The target was the bacterial conjugal transfer protein TraJ.

Target sequence: MATDRIKVETYLNETEFSRLKELSAQLKLSRSELFRRLLMNSPLPNARDFEAAQAILDMLQINADLARLGNLLKLALDEPLSADLLRKYDDLAATIKSTQDELKDVVRKIDRTIARGAK

Starting antibody Fv, numbered sequentially along each chain: VH: QVQLVQSGAEVKKPGASVKVSCKASGYTFTTRPIHWVRQAPGQGLEWMGRIIVAFGYAKYAPRLQDRVTMTRDTSTSTVYMELSSLRSEDTAVYYCARLSDDDVSMLYWGQGTTVTVSS VL: DVVMTQSPLSLPVTLGQPASISCKSSQSLVNEDGITRLNWFQQRPGQSPRRLIYEASKRDSGVPDRFSGSGSGTDFTLKISRVEAEDVGVYYCMQSLLEPSTFGQGTRLEIK

In silico complex, binder last:
């Protein structure tokens, strides 16, 4: 019986090979069949998923910086203030909040795009 | 047009708490602080505090800071003032107010909420 | 806090006659841009305060021209050139230079 499968070879260290033997025995699958099922059932990363993950990380950093600015602004709001300076600090608070809301909206949009792509 | 609409009159016993609401409309709710001012019968106006709506962060008059809490709900465009451990001298009309866009005076006032504290 | 002191506290006046209300602050109300942060409010019986004058002398929209404000630094005056029946109420000066904004004691205007 001829096979139309292509042979693939790789090297494993002792720990990796022990794990492979354990899984093969536990699942009662040959090593070849185990690899085939993992390949056919595992989603593969793609460039879009990597770019989305990086964008989320960048947004989390921006959110952390905005939170730090907000905390510094609260310290300033506890000090004696002119009413004119309070107006400027209030405008800054509104800008920080608006930017945080926009960030949340973008993250939700990215998350929905990833979820639809996984289906 | 900017409008501030307050909750209705309250009658309370000494030791109780009261929570007065102020619903804002006609502008972007998060862009300006809301101030609270009260007026005892036959008396002048007393500033109680203000809340930076964008952050939900408040500053209170020192005489009241142990008993007053200001909060907001951005989903309903509403600010709340809660005064605890009520005394007969807390009988007053309570106003919410917002500053003018062009200067820092209190241009916009709610209709007032009468709170009566009696045995 | 900035202390605002009004005089007189009670002001009976004859219809059609002028009225004058004084307000003094415990410190200058001029900000770093040279703007005077002094305001005048009218409170009619049973109503919320209504702004009449801002920046010491500027009339708010819809305020009759018989109302005028003057003064600078720490001494301010509200004048009503001809008092009308609808002018009955309490008048407050308020500083908006420093938080917290503070009010004068009020001047009750009554018709003789």
């Amino acid at each position: 019986m001829a096979t139309d499968r292509i042979k693939v070879e790789t090297y494993l260290n002792e720990t990796e090979f022990s794990r492979l033997k354990e899984l093969s025995a536990q699942l009662k699958l040959s090593r070849s069949e185990l690899f085939r099922r993992l390949l056919m059932n595992s989603p593969l990363p793609n460039a879009r998923d990597f770019e989305a993950a990086q964008a989320i990380l960048d947004m989390l950093q921006i959110n952390a910086d905005l939170a730090r600015l907000g905390n510094l602004l609260k310290l300033a709001l506890d000090e004696p203030l002119s009413a004119d300076l309070l107006r400027k600090y209030d405008d800054l608070a509104a800008t920080i909040k608006s930017t945080q809301d926009e960030l949340k909206d973008v993250v939700r949009k990215i998350d929905r795009t990833i979820a639809r792509g996984a289906k | 047009q900017v409008q501030l609409v307050q909750s209705g009159a309250e009658v309370k016993k000494p030791g109780a708490s009261v929570k007065v609401s102020c619903k804002a409309s006609g502008y972007t709710f998060t862009t300006r602080p809301i101030h609270w001012v009260r007026q005892a019968p036959g008396q002048g106006l007393e500033w109680m505090g203000r809340i930076i709506v964008a952050f939900g962060y408040a500053k209170y008059a020192p005489r009241l800071q142990d008993r007053v809490t200001m909060t907001r709900d951005t989903s309903t465009s509403t600010v709340y003032m809660e005064l605890s451990s009520l005394r007969s001298e807390d009988t007053a009309v309570y106003y919410c107010a917002r500053l003018s866009d062009d200067d820092v005076s209190m241009l916009y006032w709610g209709q007032g909420t009468t709170v009566t504290v009696s045995s | 806090d900035v202390v605002m002191t009004q005089s007189p506290l009670s002001l009976p006046v004859t219809l059609g006659q002028p009225a004058s209300i004084s307000c003094k602050s415990s410190q200058s109300l001029v900000n770093e841009d040279g703007i005077t942060r002094l305001n005048w409010f009218q409170q009619r019986p049973g109503q919320s305060p209504r702004r009449l004058i801002y920046e010491a002398s500027k009339r708010d929209s819809g305020v009759p021209d018989r109302f005028s404000g003057s003064g600078s630094g720490t001494d301010f005056t509200l004048k009503i050139s001809r008092v009308e029946a609808e002018d009955v109420g309490v008048y407050y000066c308020m500083q908006s230079l420093l938080e917290p904004s503070t009010f004068g004691q009020g001047t009750r205007l009554e018709i003789k």

Every structure and outcome described here came from computational prediction, and none was measured in an experiment.

The first step paired the heavy-chain mutations R32D/K59Y, and computed binding went down sharply. In the starting design, Arg32 in CDR-H1 formed a salt bridge with target Asp91 and lay against target Arg87, despite their shared positive charge. Lys59 in CDR-H2 hydrogen-bonded to the backbone of target Glu79. The mutant could not be placed reliably on TraJ, so there were no new contacts to interpret, and the loss could not be assigned to either mutation. The starting design remained the running best.

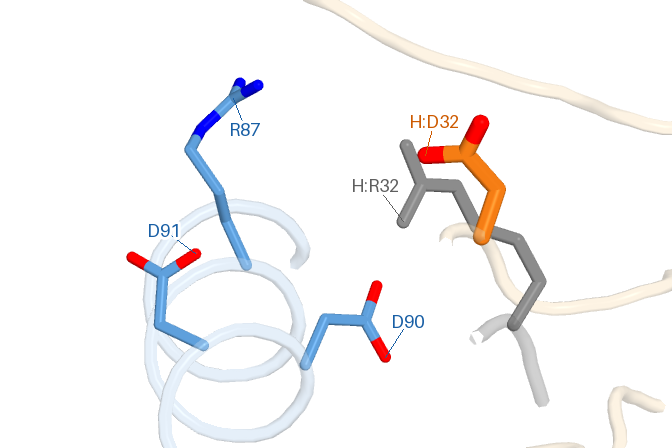
Heavy-chain R32D is shown with target Arg87, Asp90 and Asp91, with the old side chain in gray, the new one in orange and the target residues in blue. In every panel, a dashed line is a polar contact in that particular model; the description keeps to bonds found in a majority of the models.

Heavy-chain R32L came next and left computed binding about the same. Leucine gave up the salt bridge to target Asp91 but still rested against Arg87, now without the charge repulsion, and its backbone hydrogen-bonded to target Asp90. Elsewhere, heavy-chain Arg50, Ile52 and Val104 gained contacts with target Leu86, Asp90 and Asp84, respectively. These gains may have roughly offset the lost salt bridge. The mutation was not kept.

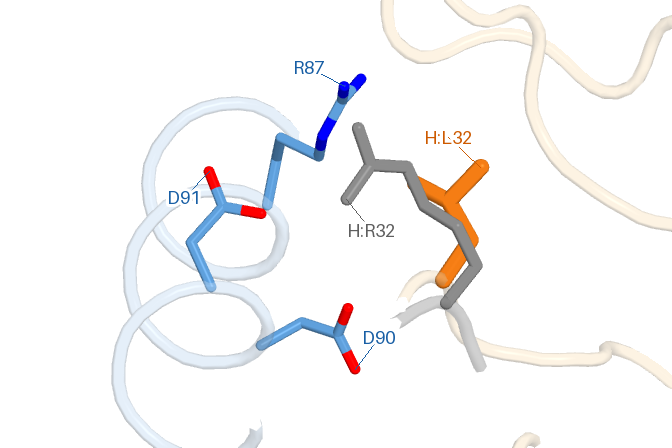
Heavy-chain R32L is shown beside target Arg87, Asp90 and Asp91.

With heavy-chain A54I in the third step, computed binding fell a long way. Ala54 in CDR-H2 had fitted against Ala93 and Lys97 on a target helix. Isoleucine is much bulkier and branches close to the backbone, so it may have needed more room than this spot offered. The mutant gave no dependable complex in which to check that idea, and it was dropped.

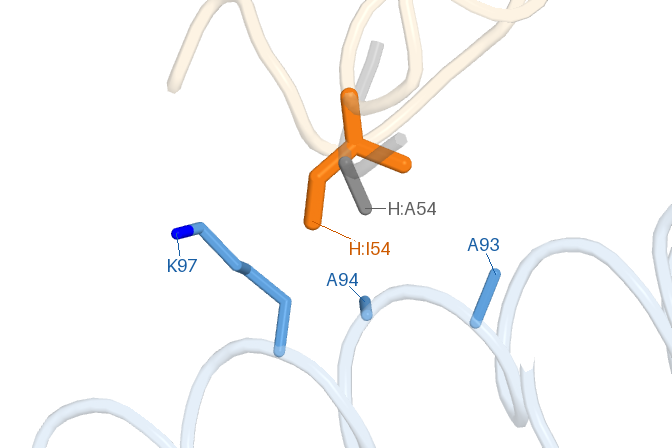
Heavy-chain A54I appears with target Ala93, Ala94 and Lys97.

The fourth step, heavy-chain R32H/Y57F, made little difference to computed binding. His32 lost arginine's contacts with target Arg87 and Asp91 and made a backbone hydrogen bond to Asp90. In CDR-H2, Tyr57 had lain across target Lys74, Leu77 and Asp78 and hydrogen-bonded to Asp78. Phenylalanine, which lacks the hydroxyl, lost Asp78, kept Lys74 and Leu77, and reached target Gly70. Heavy-chain Ile52 also gained contact with target Asp90, while heavy-chain Phe55 lost target Leu73 and Lys74. The two mutations could each have been neutral or could have cancelled out, and neither was carried forward.

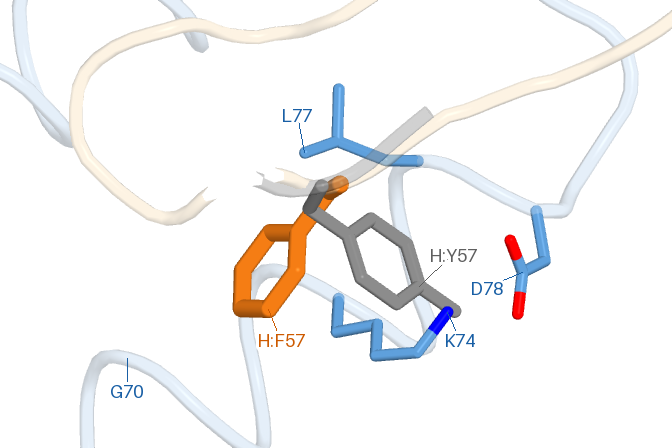
Heavy-chain Y57F is drawn with target Gly70, Lys74, Leu77 and Asp78.

The fifth step combined heavy-chain R50M with light-chain E99W, and computed binding dropped steeply. Arg50 in CDR-H2 had hydrogen-bonded to the backbone of target Leu77, which a methionine side chain cannot do. Glu99 in CDR-L3 had paired backbone to backbone with Leu81 in a target loop. Tryptophan could in principle keep that bond, although its bulk might disturb the fit. With no trustworthy arrangement predicted for the mutant, the cause stayed open, and the running best was unchanged.

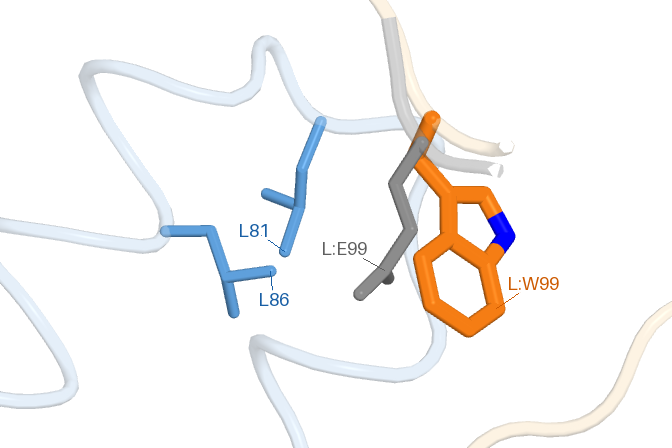
Light-chain E99W is shown with target Leu81 and Leu86.

After heavy-chain F55I in the sixth step, computed binding held roughly steady. The ring of Phe55 in CDR-H2 had covered target Gly70, Leu73, Lys74, Ala93 and Ile96, whereas isoleucine touched only Lys74 and Ala93. Heavy-chain Val104 also lost its contact with target Arg87. That the smaller footprint cost so little suggested that an aromatic ring was not essential here. The running best kept its phenylalanine.

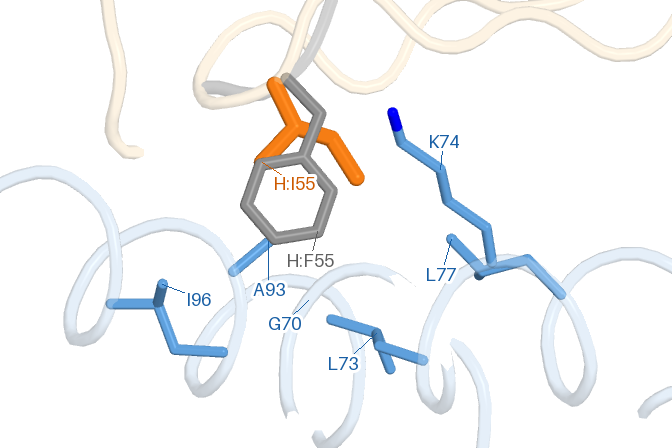
Heavy-chain F55I appears among target Gly70, Leu73, Lys74, Leu77, Ala93 and Ile96.

Heavy-chain Y57V/V104Y, the seventh step, sent computed binding far down. Tyr57 had supplied packing against target Lys74 and Leu77 along with its hydrogen bond to Asp78, and Val104 in CDR-H3 had sat against target Ala83 and Arg87. Shrinking the first side chain may have left a gap, and enlarging the second may have caused crowding. The predicted complex was too uncertain to distinguish these possibilities, and the pair was discarded.

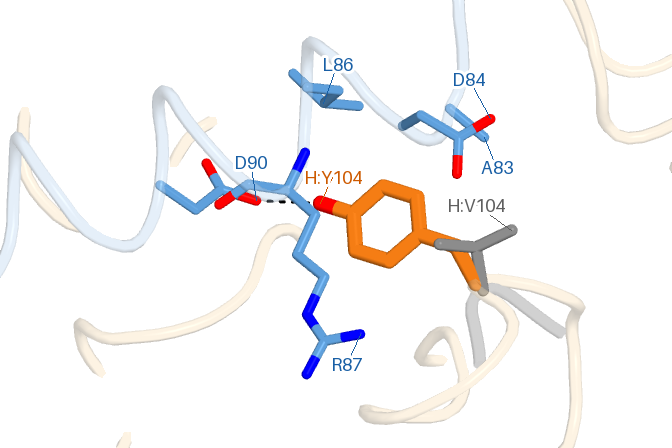
Heavy-chain V104Y is drawn with target Ala83, Asp84, Leu86, Arg87 and Asp90.

The eighth step introduced heavy-chain R32K/P33N, and computed binding went down by a wide margin. Lysine preserved the positive charge that had paired with target Asp91, though with a different reach. Asparagine replaced a proline that had rested on target Asp90. Because proline restricts the backbone, its removal may have loosened CDR-H1, but neither mutation was tested alone and no reliable contacts emerged. Both were set aside.

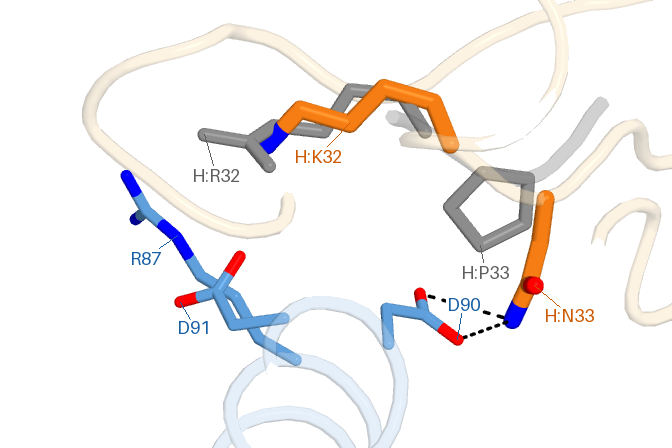
Heavy-chain R32K/P33N is shown with target Arg87, Asp90 and Asp91.

In the ninth step, heavy-chain R32D on its own lowered computed binding. Aspartate exchanged the salt bridge with target Asp91 for one with Arg87, but it also brought a negative charge close to target Asp90. That repulsion, together with the loss of the original pairing, plausibly outweighed the new attraction. A salt bridge has to be judged with all the neighbouring charges in view. The decline was smaller than for R32D/K59Y, suggesting that K59Y had added to the earlier loss. Arg32 stayed in the running best.

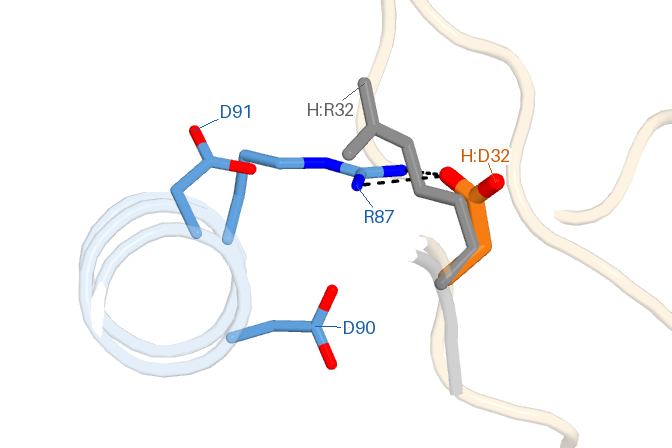
Heavy-chain R32D appears beside target Arg87, Asp90 and Asp91.

Heavy-chain R32E followed in the tenth step, with a large fall in computed binding. Glutamate could not reproduce arginine's salt bridge to target Asp91, and its own contacts could not be determined with confidence. Since leucine had been tolerated while both acidic residues were penalized, negative charge near target Asp90 and Asp91 seemed a likelier problem than the loss of arginine itself. The contacts did not explain why glutamate fared worse than aspartate. The starting design was still the running best.

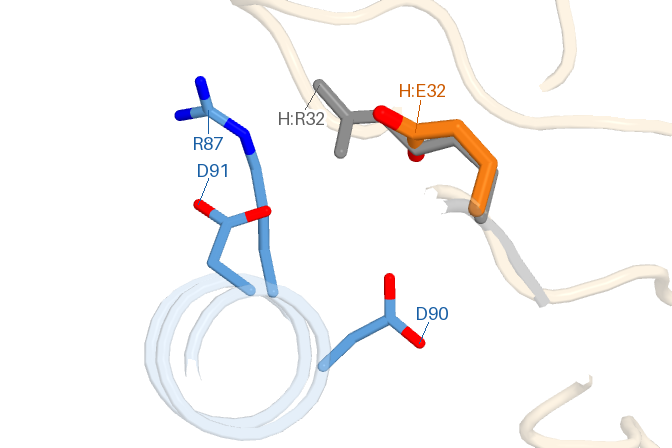
Heavy-chain R32E is drawn with target Arg87, Asp90 and Asp91.

The eleventh step made heavy-chain F55L, and computed binding went up. Leucine gave up the ring's contacts with target Gly70 and Ile96 but retained Leu73, Lys74 and Ala93. In CDR-H1, heavy-chain Thr30 also came into contact with target Lys97. Isoleucine, which is the same size as leucine, had missed Leu73 and brought no gain, so shape probably mattered more than the area covered. Leucine branches farther from the backbone than isoleucine and is less bulky than phenylalanine, which may have let it settle more comfortably on this helical surface. The F55L design became the running best.

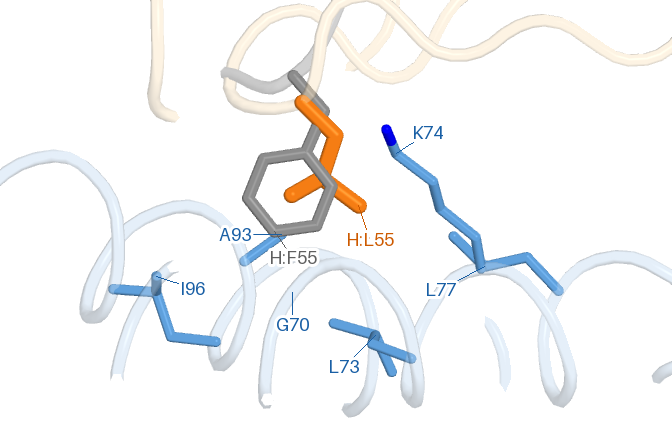
Heavy-chain F55L is shown among target Gly70, Leu73, Lys74, Leu77, Ala93 and Ile96.

Added to that design in the twelfth step, heavy-chain A54T brought computed binding down. Threonine touched target Ala93 and Lys97 just as alanine had. However, heavy-chain Thr30 lost target Lys97, and heavy-chain Leu55 lost target Leu73. The larger side chain may have propped the neighbouring residues away from TraJ, a reading consistent with the heavier loss for the still bulkier isoleucine. Ala54 was retained.

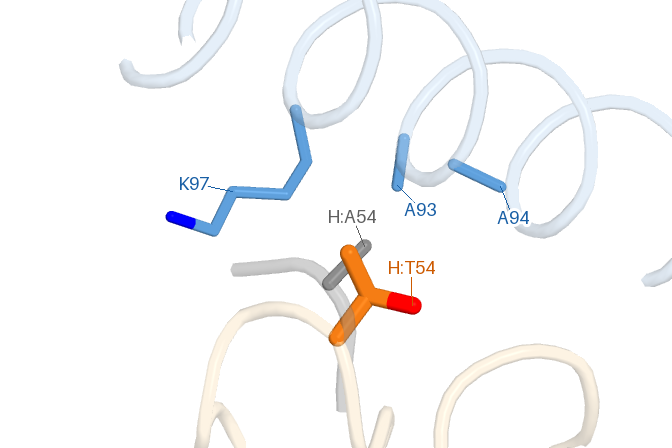
Heavy-chain A54T appears with target Ala93, Ala94 and Lys97.

When heavy-chain R50Q and light-chain L98V were made together in the thirteenth step, computed binding declined. Gln50 lost arginine's hydrogen bond to the backbone of target Leu77 and only grazed Leu86. In CDR-L3, Leu98 had packed against target Ser82, whereas the shorter valine merely brushed Leu81, Ser82 and Ala83. Heavy-chain Lys59 took up a hydrogen bond to the Leu77 backbone and light-chain Glu99 reached target Leu86, but heavy-chain Tyr57 lost its packing against target Asp78. Either shortened side chain could have loosened the fit around this target loop, and neither mutation was kept.

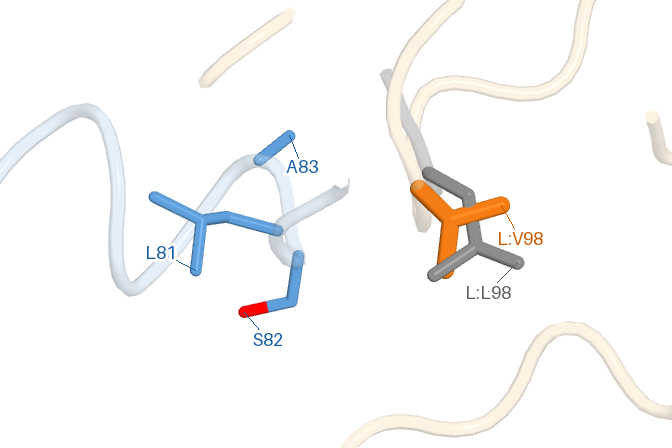
Light-chain L98V is drawn with target Leu81, Ser82 and Ala83.

Heavy-chain T31K, the fourteenth step, left computed binding essentially level. Thr31 in CDR-H1 had rested against target Ala94, while lysine made only glancing contact with Ala94 and Asp90. The new positive charge formed no salt bridge, which may be why it earned nothing despite the nearby aspartate. The running best continued to carry F55L alone.

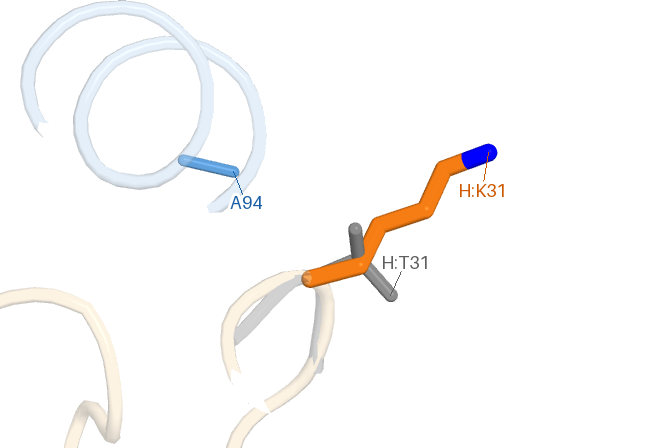
Heavy-chain T31K is shown beside target Ala94.

The fifteenth step introduced heavy-chain P33L/L99F, and computed binding rose. Leu33 kept proline's contact with target Asp90, added packing against Leu86, and hydrogen-bonded to Asp90 through its backbone. Unlike proline, leucine has a backbone NH available to donate such a bond. In CDR-H3, Leu99 had only skimmed target Arg87, whereas Phe99 packed against Leu86. Heavy-chain Arg32 stopped packing against target Arg87, though it stayed nearby and kept its salt bridge to Asp91. Better burial of Leu86 and the new hydrogen bond were plausible sources of the gain, but the share of each mutation was unknown. Both were carried forward.

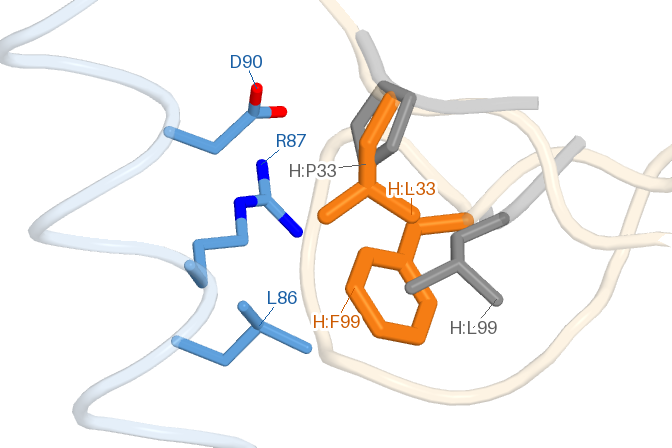
Heavy-chain P33L/L99F appears with target Leu86, Arg87 and Asp90.

The best design overall carried heavy-chain P33L/F55L/L99F. Its computed binding was far above that of the starting design, and its interface was predicted with moderate confidence.

Final sequence: VH: QVQLVQSGAEVKKPGASVKVSCKASGYTFTTRLIHWVRQAPGQGLEWMGRIIVALGYAKYAPRLQDRVTMTRDTSTSTVYMELSSLRSEDTAVYYCARFSDDDVSMLYWGQGTTVTVSS VL: DVVMTQSPLSLPVTLGQPASISCKSSQSLVNEDGITRLNWFQQRPGQSPRRLIYEASKRDSGVPDRFSGSGSGTDFTLKISRVEAEDVGVYYCMQSLLEPSTFGQGTRLEIK

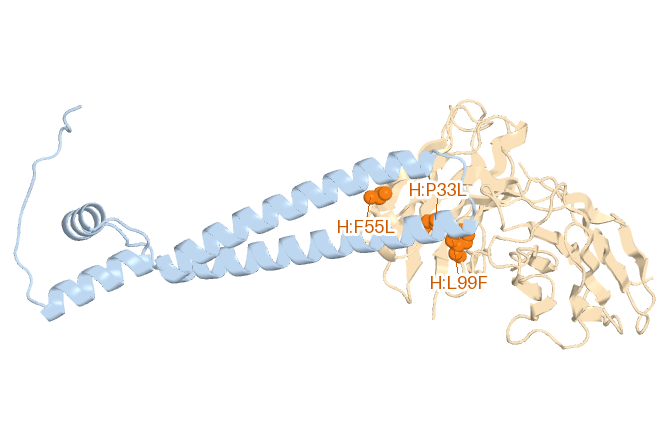
The whole final complex is shown with TraJ in pale blue, the antibody in pale orange and the side chains of heavy-chain P33L/F55L/L99F as orange spheres.

Taken together, the predictions favored well-fitted hydrophobic side chains on the TraJ helices. On the heavy chain, this meant leucine at position 55 against target Leu73, Lys74 and Ala93, and a small alanine at 54 against Ala93 and Lys97. It also meant leucine at 33 together with phenylalanine at 99 over target Leu86, with the backbone of residue 33 bonded to Asp90. An aromatic residue at heavy-chain 57 and valine at 104 appeared worth keeping, although they were changed only in paired mutations.

Polar contacts carried much of the remaining interface. Heavy-chain Arg50 bonded to the backbone of target Leu77, and the backbones of heavy-chain Ser100, Asp101 and Asp103 held target Arg87. Light-chain Asn31 and Arg37 engaged target Asp84, while light-chain Leu97, Leu98 and Glu99 lay along target Leu81 to Ala83 through backbone hydrogen bonds and packing. Most of these residues were never varied, so their importance rested mainly on the modelled structure.

Heavy-chain position 32 accepted arginine or an uncharged residue such as leucine, but the predictions disfavored an acidic side chain there. They also argued against larger, branched residues at heavy-chain 54 and, less certainly, against replacing heavy-chain Arg50 or the CDR-L3 residues that met the target loop.